A binder for this site on a 2EXR domain-containing protein from Mycosphaerellaceae faced a mixed chemical problem: covering aromatic and aliphatic side chains while accommodating the charges and loop backbone groups among them.

Target sequence: MSLARLLTLPLEIRELVWEHVLTEADQTLVTFRLDAFQREYYSYSTQPALARVSRQIRSESLPIWYERNRFIFHTEDAKAQDVRTWLRCNELHLEHIRHITLWVRYIPPANAHLQGALAVSIDRRKKHDPWQVDPNWTWITVLRRPPDLARDASYLIEKLRDMTSSISKDRAGVDDYYALIYRLRLLYIQEKTSARQLE

Starting minibinder, 82 residues: MSKYPIAELDPKWLLEQGFPKEPFLAYLKRRFGLDDEAIRVARQVVEEFQDEPDDGMTDEEQMKELLRRIEKRLDEFERRRQ

The predicted pose of the binder on its target:
């Protein structure tokens, strides 16, 4: 089937085709360098090649790509500039995003040497709906869950609920999303630092 | 003798890679040629391990134990389907 023949179909049918082509996996990692092993599982966060074929296809397909894919952000300070750059490069399309997951590095108690991360997520059905925090967090590391993990996860979810209003407005921009991502990390560090001092 | 010598992998090196569950399983699949059924077995072992209470083992001790469990479970699986 040629591209020209495809474009003669009704818009609703074309959108189903774009949706099929553009939704590859549930997890699209927002990163500028995938390490060797991440490349085998996560999609790159750059706009799809389909959006470069023509203006018509771009205007029809690009909103679908942002709407249907889940964007995963690292919350670590080492990734902050890359995340800010991605948000800036994609500023005109942020209103289309429906699914965000934050990877938050677990902060162990004092004198513990544990590696791991939690995933916490927010979702909205439409671009003007308030963001809702998914209560179902995930431990994304292969190691055993630390004993206090559920408490840490509950803390993160509670704070995320408090903070989503900043990005639930009509015209949330780069700074609003960036602030949510990195303030959550800051609050978690502060909470865990206070707990360590009371031990 | 194990068909898949997973327990011989270096636990420190694996920890340095910082694998989430699915990239970790993809690595095992490629490294040892696991088919879809074998990967399902390995995934189940990881998920069971994740759900166990942490008993104060270091990350390296945990990784070493996880690798041994995966190898053992895969050995049992292979014996059954042969």

All structures and changes in binding came from computation, not measurement. Each design was compared with the parent sequence, the best so far, and only improvements were carried forward. Residues belong to the binder unless assigned to the target.

The likely effect of F24->L + Q50->N was that binding became neither stronger nor weaker. In helix 2, leucine still met target V142. In helix 3, the shorter asparagine gave up packing against target W139 and V142 but added hydrogen bonds to the target backbone at V142 and L143, perhaps an even trade.

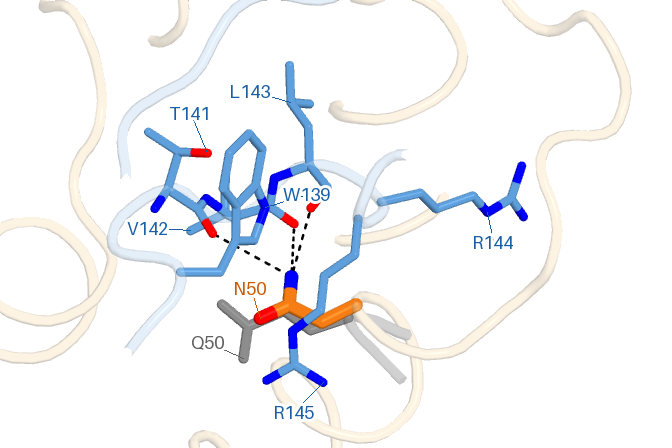
Q50->N by target W139 and T141 through R145, with the old side chain gray, the new orange and target residues blue. Dashes in these pictures mark polar contacts in a single prediction; only those that persist from model to model count as bonds in the text.

Checked in silico, Q50->D + Q62->R looked like a major downgrade. The glutamines had hydrogen-bonded to the target backbone at T141 and R144, respectively. The mutant could not be placed reliably, so explanations remained tentative: aspartate cannot donate a side-chain hydrogen bond, and arginine may have repelled target R144.

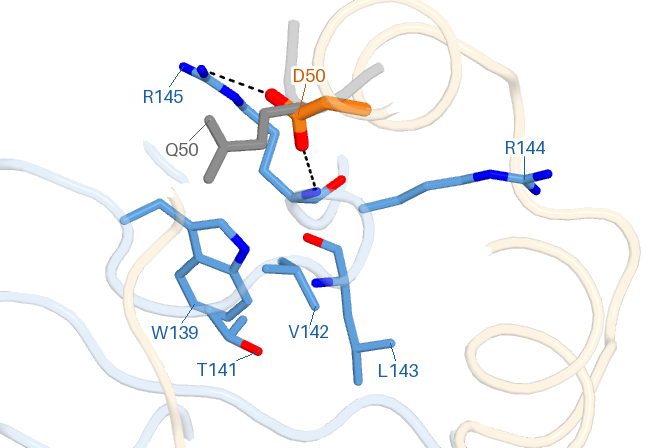
Q50->D by target W139 and T141 through R145.

Against the target, W13->A + P20->D made for a better predicted binder. Helix 1 lost the tryptophan's contact with target F37, while loop residue 20 only grazed target W103, I140 and their neighbors before and after. The contacts did not explain the gain. Both mutations entered the parent sequence.

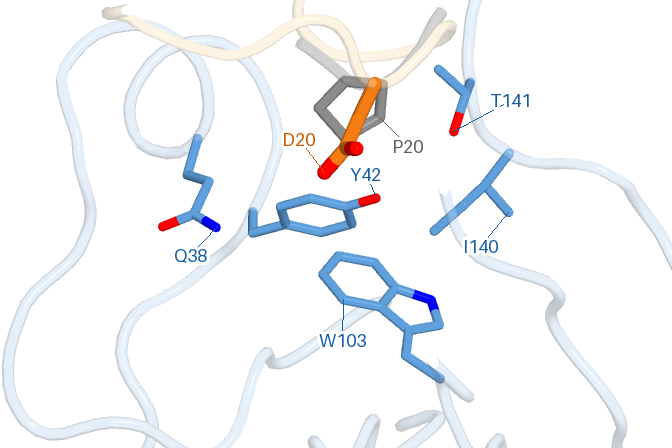
P20->D near target Y42, W103 and I140.

Following P23->S, predicted binding was enhanced, and serine was kept. Proline had rested against target F37, Y41 and Y42; serine touched only the first. Since contact shrank, the benefit may have lain within helix 2, where serine restored the backbone NH that proline lacks.

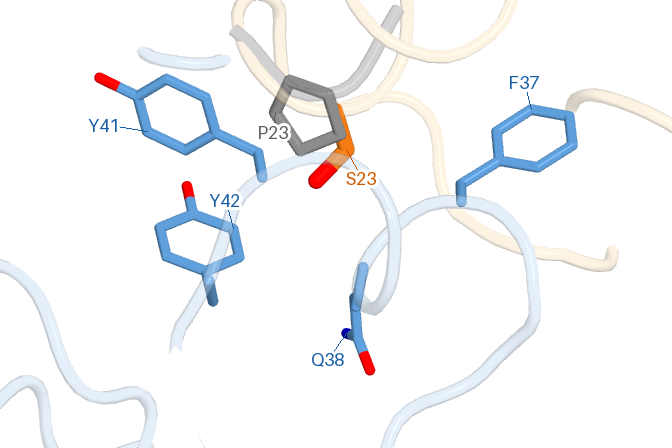
P23->S near target F37, Y41 and Y42.

Once Q17->V + D59->H was made, the modelled interaction was undermined. Residue 17 in helix 1 lost its hold on target F37. In helix 4, histidine kept the aspartate's contacts and added a hydrogen bond to the backbone of target H113, but F19 lost packing against target V142 and L143. Either mutation could have been responsible.

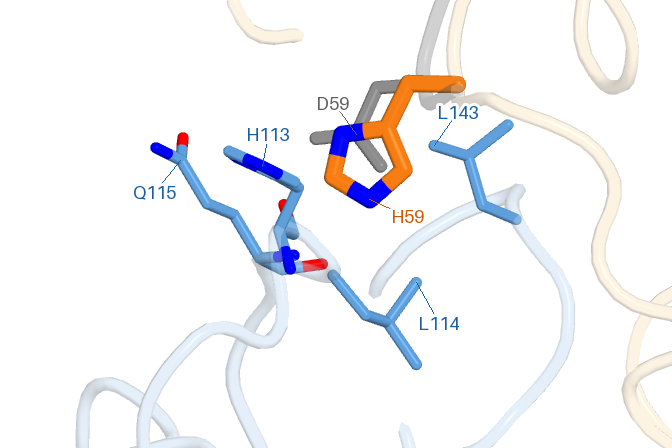
D59->H near target H113, L114, Q115 and L143.

Judged against the parent sequence, L66->W diminished predicted binding. Both side chains reached target V142 from helix 4, but F19 lost its backbone hydrogen bond to that valine and its packing against target T141 and L143. Despite new contacts elsewhere, the bulky indole may have unsettled the fit around the target loop.

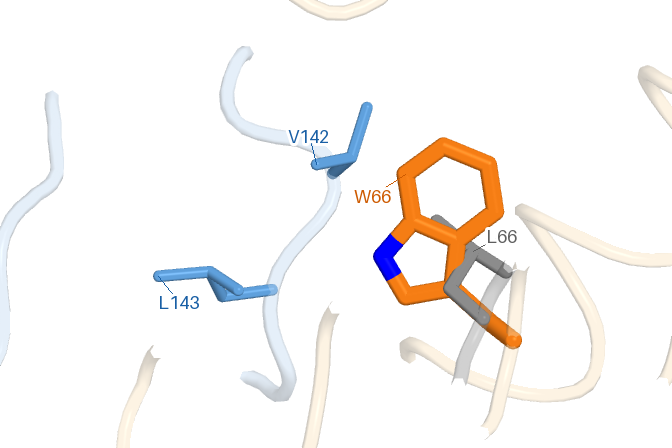
L66->W near target V142 and L143.

The likely effect of Y27->F + D54->Q was no change in binding. Residue 27 met target F37 even without its hydroxyl. Loop residue 54, previously in marginal contact, now hydrogen-bonded to the target backbone at R144 and R145. F19 lost its backbone bond to target V142, possibly offsetting that gain.

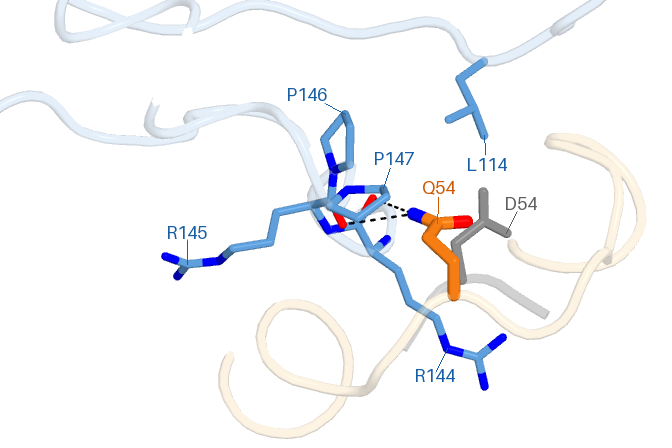
D54->Q near target L114, R144, R145 and P147.

Tested in silico, T58->S looked like a wash. Neither side chain made lasting contact with the target from this loop position, so the lost methyl group probably had little to contribute.

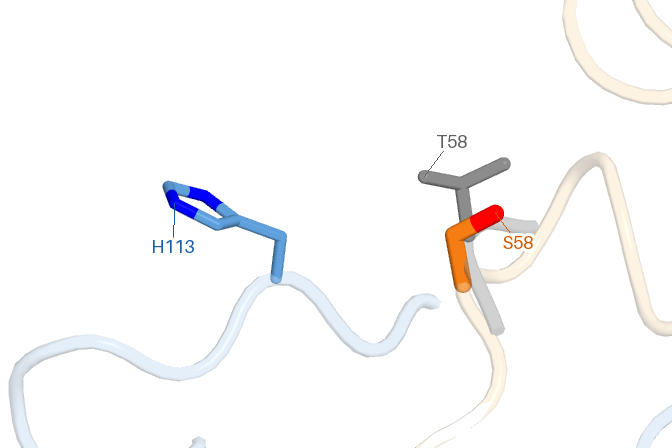
T58->S with target H113.

E52->D made for an essentially unchanged binder in the prediction. The shorter loop acid retained its packing and salt bridge with target R144 and added a hydrogen bond through its own backbone. Either length apparently put the charge within reach.

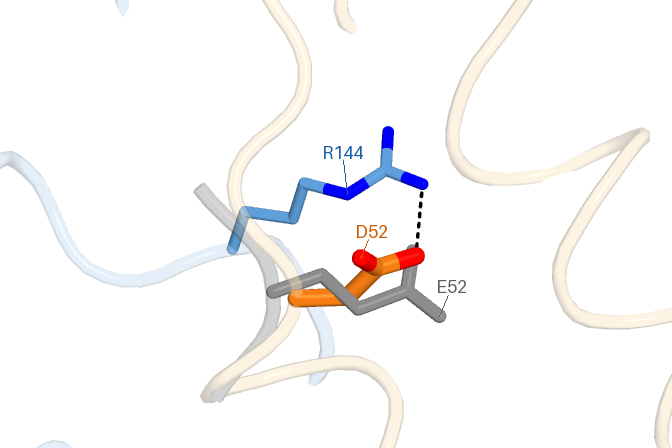
E52->D beside target R144.

Following D59->N, computed binding was about the same. Asparagine still lay against target L114, Q115 and L143, while its hydrogen bond to the target backbone moved from Q115 to H113. A negative charge therefore seemed dispensable here.

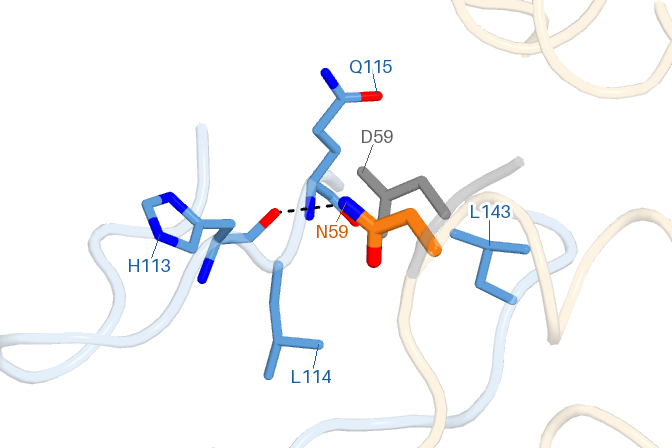
D59->N near target H113, L114, Q115 and L143.

Once F19->E + D20->M was made, the predicted interaction was strengthened, and both mutations were retained. Glutamate surrendered much of the phenylalanine's packing but preserved the backbone bond to target V142 and formed a salt bridge with target R105. Methionine lost the aspartate's hydrogen bond to target Y42 and lay against target W103, I140 and T141. The loop's acid and hydrophobe had effectively changed places, plausibly giving each a more suitable partner, although neither mutation was tested alone.

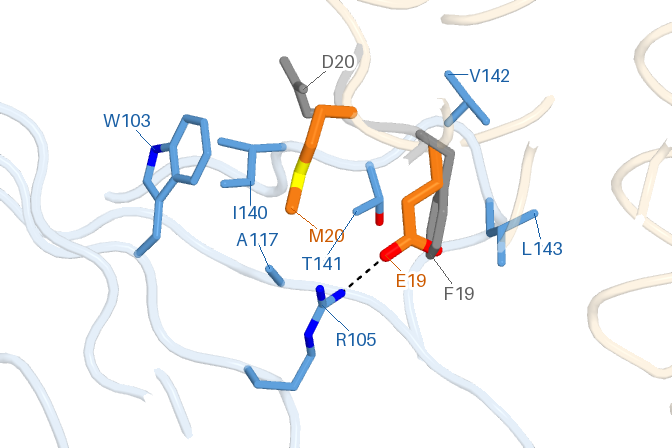
F19->E + D20->M near target W103, R105, I140 and V142.

Relative to the new parent sequence, E22->D + A26->V conferred weaker predicted binding. In helix 2, aspartate added a hydrogen bond to target Y41, but residue 26 lost contact with that ring, and Y27 with target E40. Both replacements also favor helices less than the originals, which may have contributed.

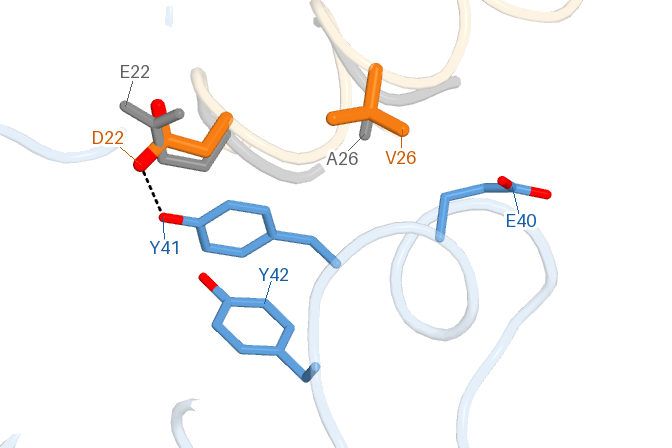
E22->D + A26->V near target E40, Y41 and Y42.

The expected effect of D55->Q was that binding stayed level. A salt bridge from this loop to target R144 dwindled to a glancing contact. E52 still paired with the same arginine, perhaps making a second acid redundant.

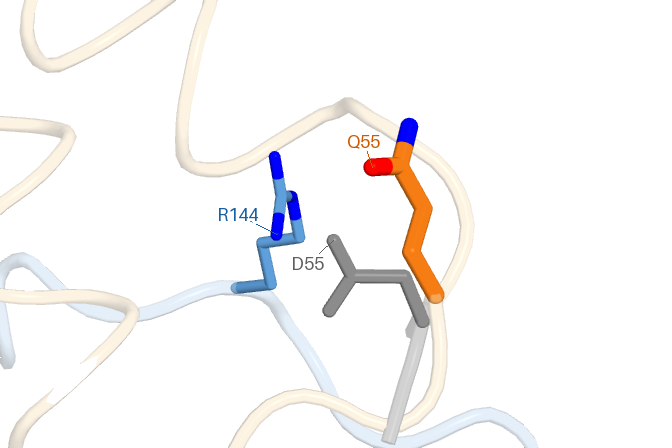
D55->Q beside target R144.

Checked in silico, Q17->T + G18->I looked like a downgrade. Threonine kept contact with target F37 but lost target D35. Isoleucine packed against target F37, which glycine had only brushed, while L14 lost that contact and Q50 lost its packing against target V142. A branched side chain may have strained the loop, though the two mutations' effects could not be separated.

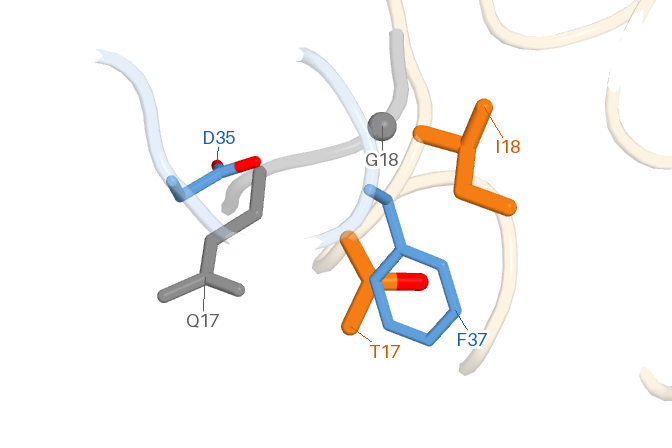
Q17->T + G18->I near target D35 and F37.

Against the target, V46->I + Q62->Y made for a comparable predicted binder. Isoleucine maintained the helix 3 contact with target V142. In helix 4, tyrosine still packed against target L143 and R144, with its hydrogen bond shifted along the target backbone from R144 to V142. Both seemed to fill their predecessors' roles.

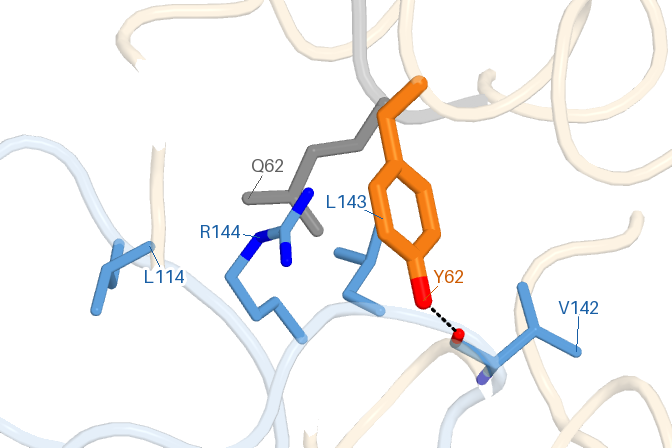
Q62->Y near target V142, L143 and R144.

Following D59->P, modelled binding was enhanced, and proline was kept. It nestled against target H113 and Q115, giving up contact with target L114 and L143 and the hydrogen bond to the backbone of target Q115. E19 gained a hydrogen bond to that glutamine, and K21 reached target V142. Since asparagine had made little difference, removing the charge was an unlikely explanation alone; the rigid ring may have steadied the start of helix 4.

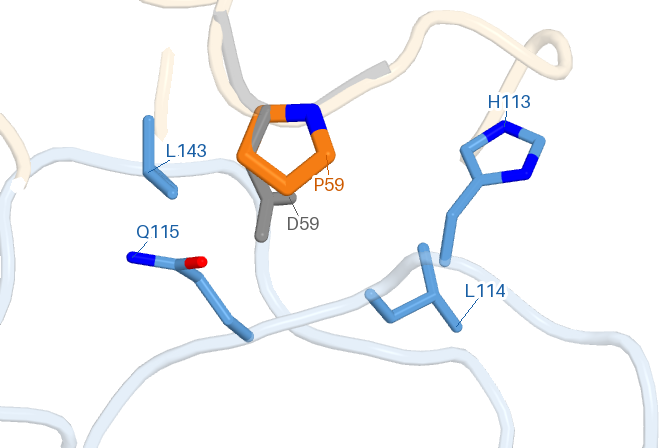
D59->P near target H113, L114, Q115 and L143.

The best design overall combined W13->A + F19->E + P20->M + P23->S + D59->P and was predicted to bind far better than the start, with a confidently modelled interface.

Final sequence: MSKYPIAELDPKALLEQGEMKESFLAYLKRRFGLDDEAIRVARQVVEEFQDEPDDGMTPEEQMKELLRRIEKRLDEFERRRQ

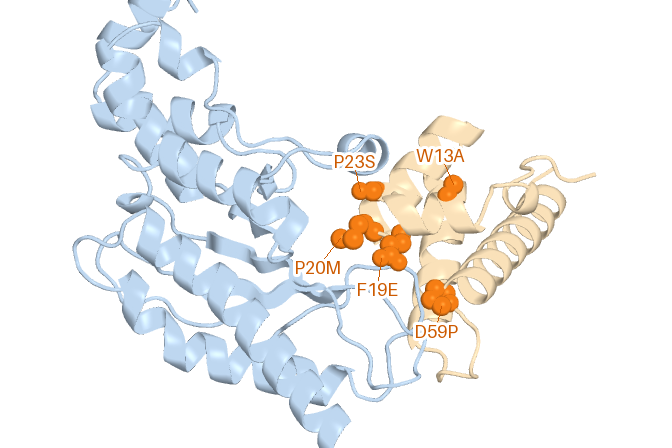
The final complex, with the target pale blue, the binder pale orange and side chains that differ from the start as orange spheres.

The predictions favored a binder that gripped the target loop from W139 to R145. E19, K21, Q50 and Q62 hydrogen-bonded to its backbone, while hydrophobic F24, V46 and L66 surrounded target V142. Acids at 19, 51 and 52 met target R105, R145 and R144, respectively. In a second patch, L14, Q17 and Y27 covered target F37, and R30 paired with target E40.

The preferred changes were glutamate at 19 together with nonpolar methionine at 20, a small serine at 23 and a rigid proline at 59. The predictions argued against bulky tryptophan at 66, against the pairs that placed beta-branched residues at 17, 18 or 26, and most strongly against replacing the neutral amides at 50 and 62 together with aspartate and arginine.